Side-chain swaps in an antibody against a Moritella methyltransferase

The target was a putative methylated DNA-protein cysteine methyltransferase from Moritella: MNNFDLQVFALVYQVPEGKVATYGDIAKLAGMPSHARQVGKVLSRLPADSKLPWYRIVNSQGKISLQGSRGDYQRQQLAAEGIPLSVHCTISLKTYRM

The starting binder was an antibody Fv: VH: QVQLQQSGPRLVRPSQTLSLTCAISGDSVSNGLYEWSWIRQSPSRGLEWLGRTYYDEEWDNDYAVSVKSRITVNPDTSRNQFTLQLNSVTPEDTALYYCARRPKEVRQGEDYFDYWGQGTLVTVSS VL: QSALTQPASVSGSPGQSITISCTGTSSDVEYLDYVSWYQQHPDKAPKVLLYEVSKRPSGVSSRFSGSKSGNTASLTISGLQAEDQADYHCSSDDSNDRTVFGGGTKLTVL

Here is the predicted structure of the unmutated complex.
């Protein structure tokens, strides 16, 4: 586990309940603005029982595109935090981006 | 439906700048879900990714270490295209050049280069 | 040279299964969980066969399957057919989010 991974974890942990961040937001805050893909890879390696709020991290269009049970979980968690999805499965980044 | 159409010269002399253009139809170069890459292929090196450009509130680039001192990839939103410039070419830059599109973020589901240009064989020789 | 190593060539007979390996070197490739495989026929651009190790895009035959173990990803082609004769490339990102391709494998169908 490298320093970037630890920074990603700390930054994701700081995303408030009821708010979202993009993968690019986390990369920029970590001082590595070109590493949005690496943020996604770091989060994909989290264990199934992780307490990190990875579900608050969405793509730059606010869309939930993760498939399968992890995508269902993400949508469910965001809904539980009061973040509505549009009919096109997108979140208003204007309203909910931290 | 998405098409990438390449253009540019096929012969370039050593020390000159290689310039190629990739015109996009069916999508926008400023589509924030995708990154736009140049990839080349030679018998000795196989496929080699050269660099990318993408839009995320601002334009950004990333380049392969092997070429980063000589390469520029520029978007052109008005013409819906992106270009490759490779300065100070040598015969080692002789290759078949492709442009290609890939999702910008790995959690998009289908993370691969889904559309490729037709390829442009560029020869660098005197 | 490449951070992803493939055999230069493999061969098989129609109806057989063959496997092409893609091995990350110990120093460079950390994320084989996002390996993709491309098929390339002569004078054509590469076409994706698999992504995320084993996922098939729509329209790709189930004869193509993928797996990984440790630092090695594998493409398996079952029921080998003449049209499978092509070059095969694996791809992943390095630790700095730059795209890496394997050296390529030429498959000959005997």

The site included a positively charged helical stretch bearing R37, K41 and R45, the P33–H35 loop, helical Y23 and K28, and loop residues between N59 and Q67. Target residues carry no prefix, while H: and L: mark the antibody's heavy and light chains, each numbered sequentially. All structures and binding changes came from a model's predictions, not from measurement. Each step was compared with the parent, the best design up to that point.

1. The swap H:K104R changed a CDR-H3 lysine that only grazed R37 and S60. The variant came out ahead in the prediction and became the parent. The arginine also made little contact, but H:E35 gained a salt bridge to R37, and hydrogen bonds formed from H:N31 to Q61 and from H:E105 to the G24 backbone. The benefit may have been indirect, through the seating of the loops.

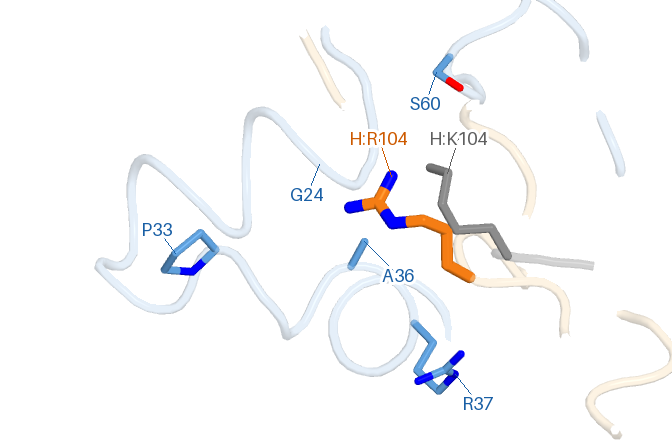
H:K104R near G24, P33, A36, R37 and S60, with the old side chain gray, the new one orange and target residues blue. In every panel, a dashed line is a polar contact in that particular model; the text counts only contacts that most of the models share.

2. H:E105H replaced a glutamate that lay against Y23, N59 and S60 and hydrogen-bonded to S60 and the G24 backbone. It fell behind in the prediction. Histidine still touched Y23 and N59 but made none of those bonds, suggesting that this spot suited a carboxylate, a good acceptor for backbone amides.

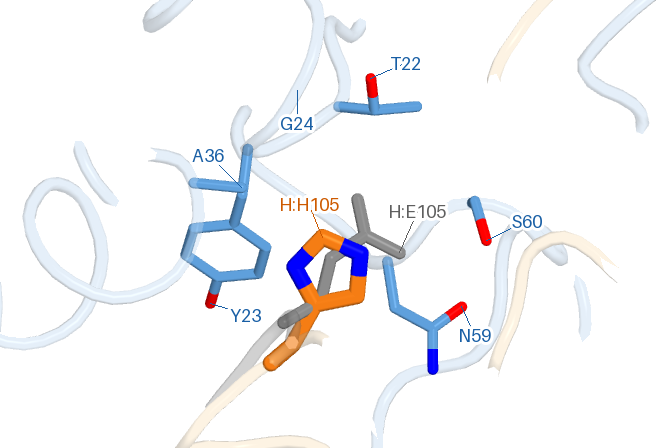
H:E105H among Y23, G24, N59 and S60.

3. In CDR-L3, L:D97A removed an aspartate that touched Q38 and formed a salt bridge with R37. The prediction put this variant far ahead, and it was carried forward. Alanine rested against H35 instead. The contacts did not explain so large a gain, though the aspartate may have paid more to shed its water than the salt bridge returned.

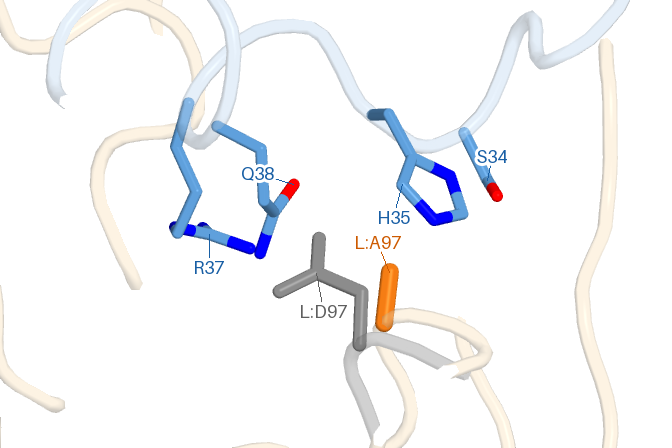
L:D97A beside S34, H35, R37 and Q38.

4. This step combined H:L33S, H:P103D and H:V106D. The leucine had leaned on N59 and Q61, the proline's backbone had bonded to R37, and the valine had brushed R37, G40 and K41. The trio came out far behind. H:D103 kept the backbone bond, while H:S33 bonded through its backbone to S60 and H:D106 bonded to S65. Lost leucine packing or a more flexible CDR-H3 could have outweighed these polar contacts.

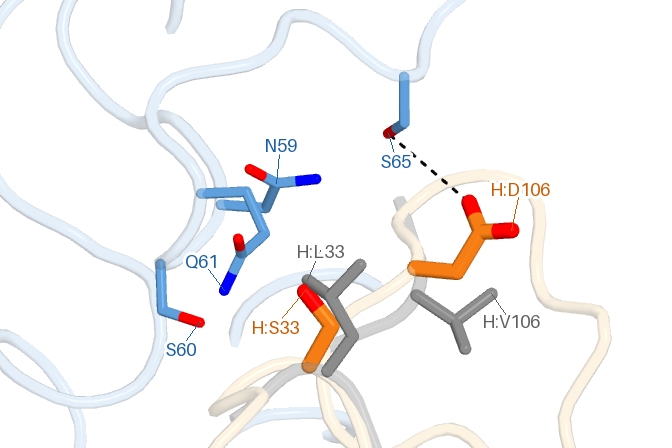
H:L33S and H:V106D with N59, S60, Q61 and S65.

5. H:R104L, L:Y34E and L:D93H were made together. In the parent, H:R104 shared a backbone hydrogen bond with R37, L:Y34 touched K41 and bonded to R45, and L:D93 scarcely reached the helix. Predicted binding dropped far behind. L:E34 paired with K41 and L:H93 bonded to R37, but H:L104 lost the backbone bond. No single swap could be assigned the blame.

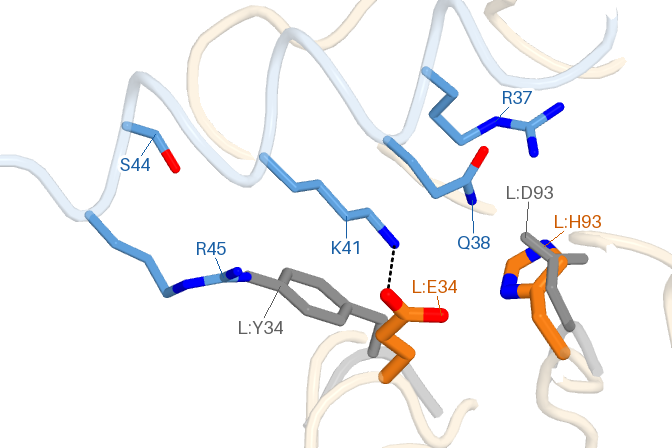
L:Y34E and L:D93H facing R37, Q38, K41, S44 and R45.

6. H:Y54F took the hydroxyl off a CDR-H2 tyrosine that bonded to the P33 backbone. The result was about level with the parent, which was kept. Phenylalanine settled against S34, so the hydrogen bond was apparently dispensable or offset by other contacts.

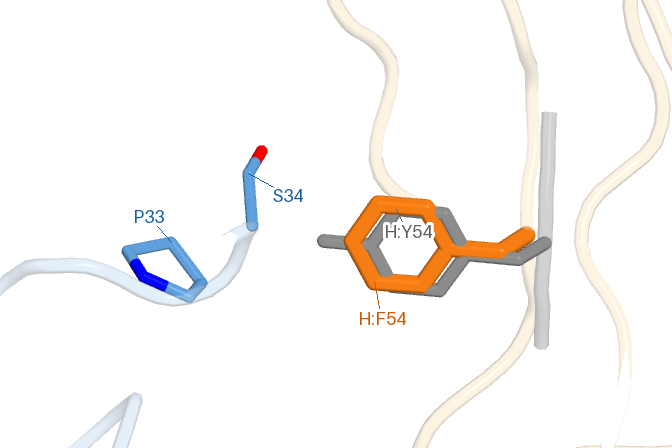
H:Y54F next to P33 and S34.

7. H:R102W exchanged a CDR-H3 arginine that pressed against R37, close to the like charges of both R37 and K41. It finished far behind in the prediction. Tryptophan still contacted R37, but the backbone bonds from H:P103 to R37 and from H:G32 to S60 disappeared. Its bulk probably disturbed the fit more than relieving the repulsion helped.

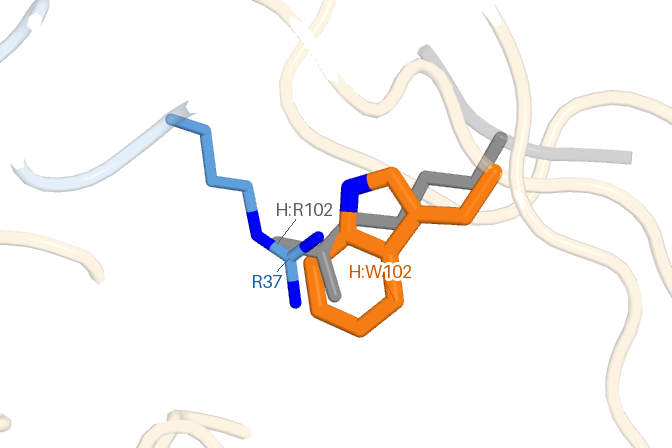
H:R102W alongside R37.

8. H:E35Q and H:R107G were joined by the reversal L:A97D. The glutamate had paired with R37, the arginine had lain across Y23, L43 and L66, and the alanine had touched H35. The model placed the set far behind. Although L:D97 made hydrogen bonds to R37 and Q38, H:Q35 lost the salt bridge and H:G107 offered only a backbone bond to S65. Each swap may have contributed, and step 3 had already disfavored the aspartate.

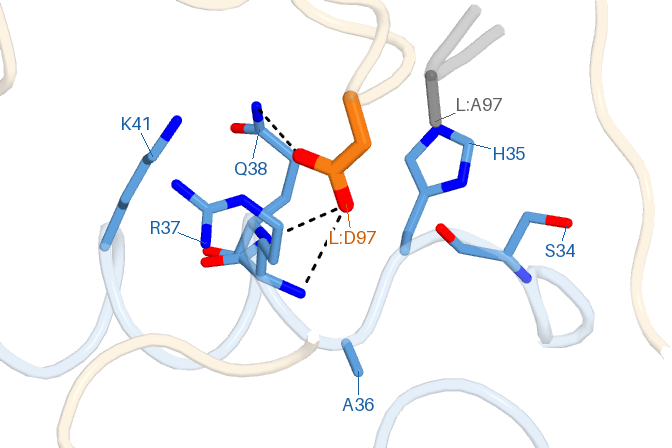
L:A97D with S34, H35, A36, R37, Q38 and K41.

9. H:R104M, made alone, replaced the arginine whose backbone bonded to that of R37. This variant trailed far behind the parent. Methionine kept the bond and added packing against A36 and R37, while H:D56 and H:E57 lost their salt bridges to K28 and H:E58 gained one. The arginine may have helped position the wider interface in a way that local packing could not replace.

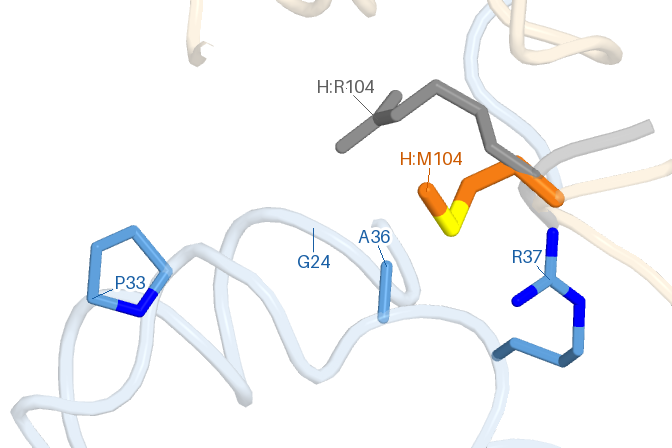
H:R104M near G24, P33, A36 and R37.

10. H:L33R, H:R102Q and H:R104Q altered the leucine on N59 and Q61 and both arginines contacting R37. The combination came out far behind in the prediction. The model could not place this antibody reliably on the target, leaving no contacts to interpret.

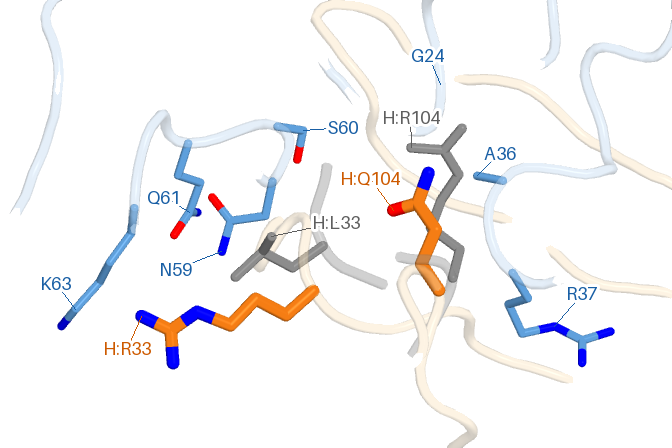
H:R104Q and H:L33R with G24, A36, R37, N59, S60 and Q61.

11. Next came H:R107M, H:D111Y and L:Y34W. H:R107 had covered Y23, L43 and L66, H:D111 had formed salt bridges with R37 and K41, and L:Y34 had contacted K41 and R45. The variant landed far behind. Methionine packed broadly, reaching W54, and both new rings touched K41, but the two salt bridges and the hydrogen bond to R45 were gone. Losing an acid opposite the basic helix was a plausible cause, though it was not tested alone.

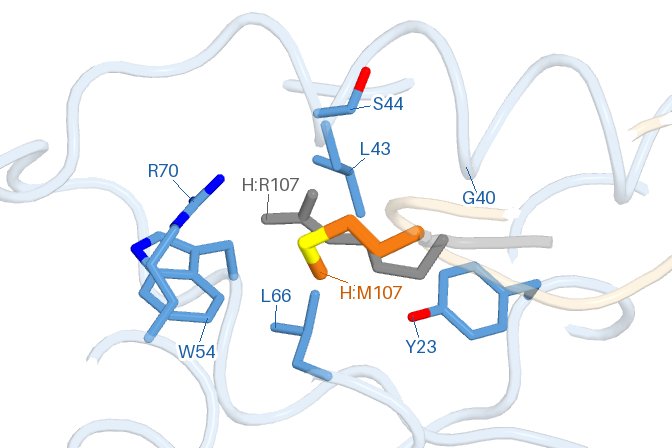
H:R107M among Y23, L43, S44, W54, L66 and R70.

12. H:R104K restored the starting lysine where arginine made its backbone bond to R37. It came out behind in the prediction. Lysine kept that bond, so the contacts left the difference unexplained. Its loss was smaller than methionine's, hinting that both positive charge and arginine's shape mattered.

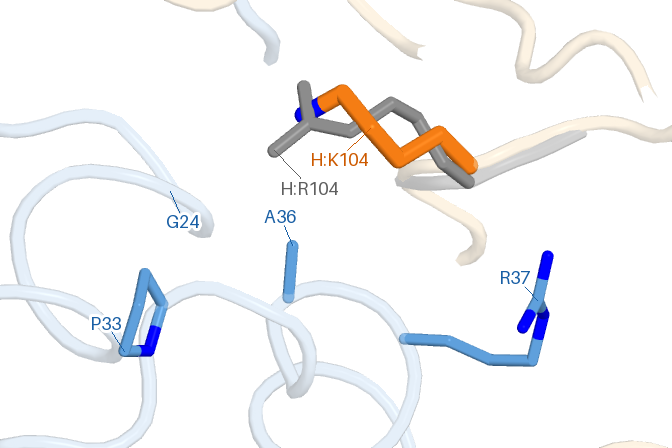
H:R104K beside G24, P33, A36 and R37.

13. H:G32T, H:D60Y and H:R102H changed all three heavy-chain CDRs. The glycine's backbone had bonded to S60, the aspartate had skimmed P33, and the arginine had sat against R37. Together they moved ahead in the prediction and gave the new parent. Threonine added a hydrogen bond to S60, tyrosine rested on P33, and histidine both packed against and bonded to R37. Mostly neutral and smaller than tryptophan, histidine may have eased repulsion without crowding, but the gain belonged to the set.

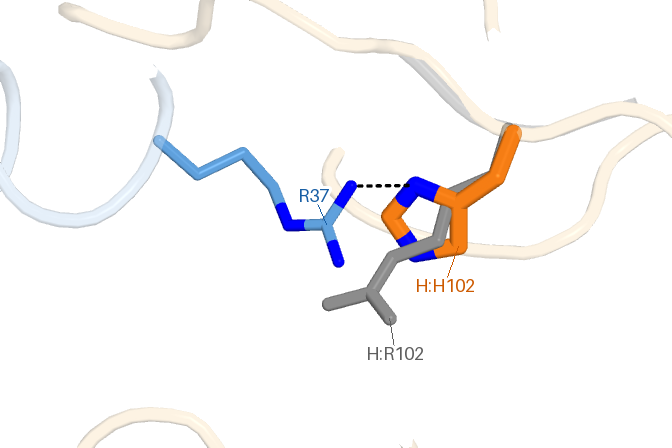
H:R102H alongside R37.

14. L:N96P replaced a CDR-L3 asparagine at the fringe of S34 and H35. The prediction was essentially unchanged, and the parent stayed. Proline made equally faint contact, suggesting that little depended on this side chain.

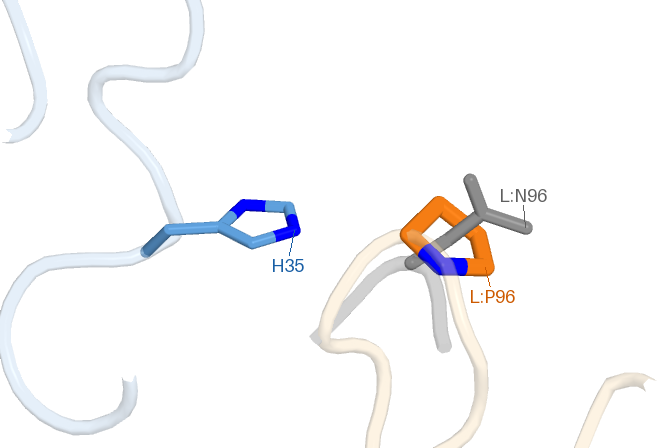
L:N96P near H35.

15. H:R107T shortened the arginine that now spanned Y23, G40, L43 and L66 and bonded to S44. The swap put the design behind. Threonine reached only G40, so a long side chain's contacts seemed worth more than escaping the like charge of R70.

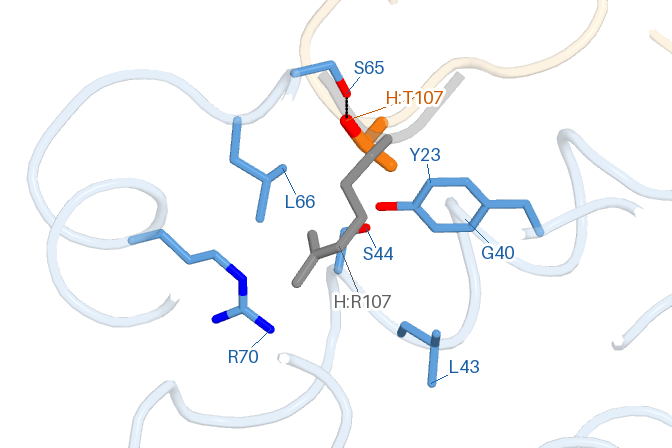
H:R107T with Y23, G40, L43, S44, L66 and R70.

16. H:Q108L changed a CDR-H3 glutamine that lay along L66 and Q67 and bonded to the Q67 backbone. It ended behind in the prediction. Leucine found no lasting contact, and neighboring H:R107 lost its backbone bond to S44. The glutamine's amide probably tethered this part of the loop.

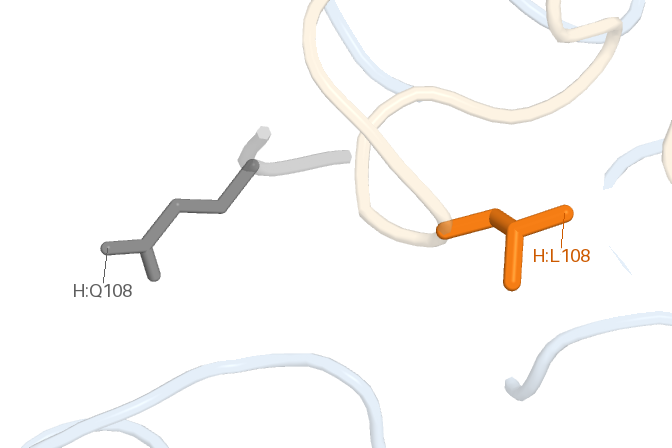
H:Q108L, with the old binder laid onto the new pose and no target residue close enough to draw.

The best design came from step 13. It carried H:G32T, H:D60Y, H:R102H, H:K104R and L:D97A, and came out far ahead of the start in the prediction: VH: QVQLQQSGPRLVRPSQTLSLTCAISGDSVSNTLYEWSWIRQSPSRGLEWLGRTYYDEEWYNDYAVSVKSRITVNPDTSRNQFTLQLNSVTPEDTALYYCARHPREVRQGEDYFDYWGQGTLVTVSS VL: QSALTQPASVSGSPGQSITISCTGTSSDVEYLDYVSWYQQHPDKAPKVLLYEVSKRPSGVSSRFSGSKSGNTASLTISGLQAEDQADYHCSSDDSNARTVFGGGTKLTVL

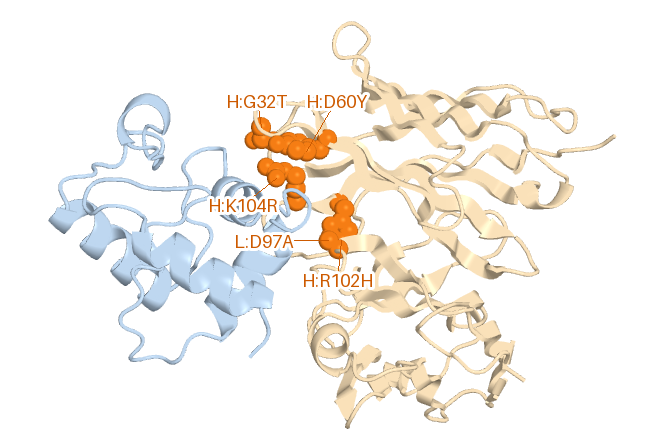
The final complex, with the target pale blue, the binder pale orange and side chains that differ from the start as orange spheres.

The predictions favored an interface built around CDR-H3 and the target's R37. Single swaps supported arginine at H:104, a hydrogen-bonding glutamate at H:105 facing G24 and S60, a long arginine at H:107 across Y23, L43 and L66, and glutamine at H:108 for the Q67 backbone. At L:97, small, neutral alanine was strongly preferred to aspartate.

The favored design also met R37 and K41 with the acids H:E35, H:D111 and L:D93, and placed H:H102 against R37, H:T32 at S60, H:L33 on N59 and Q61, and H:Y60 on P33. Support for these residues came only from contacts and combined swaps. H:D56 and H:E57 paired with K28 and R97 but were never varied, while H:54 and L:96 each tolerated the one change tried.

The predictions argued against tryptophan at H:102, an uncharged residue at H:104, a short one at H:107, and giving up the hydrogen bonds at H:105 or H:108. Despite the basic helix, adding acids or removing positive charges was no dependable route to better predicted binding.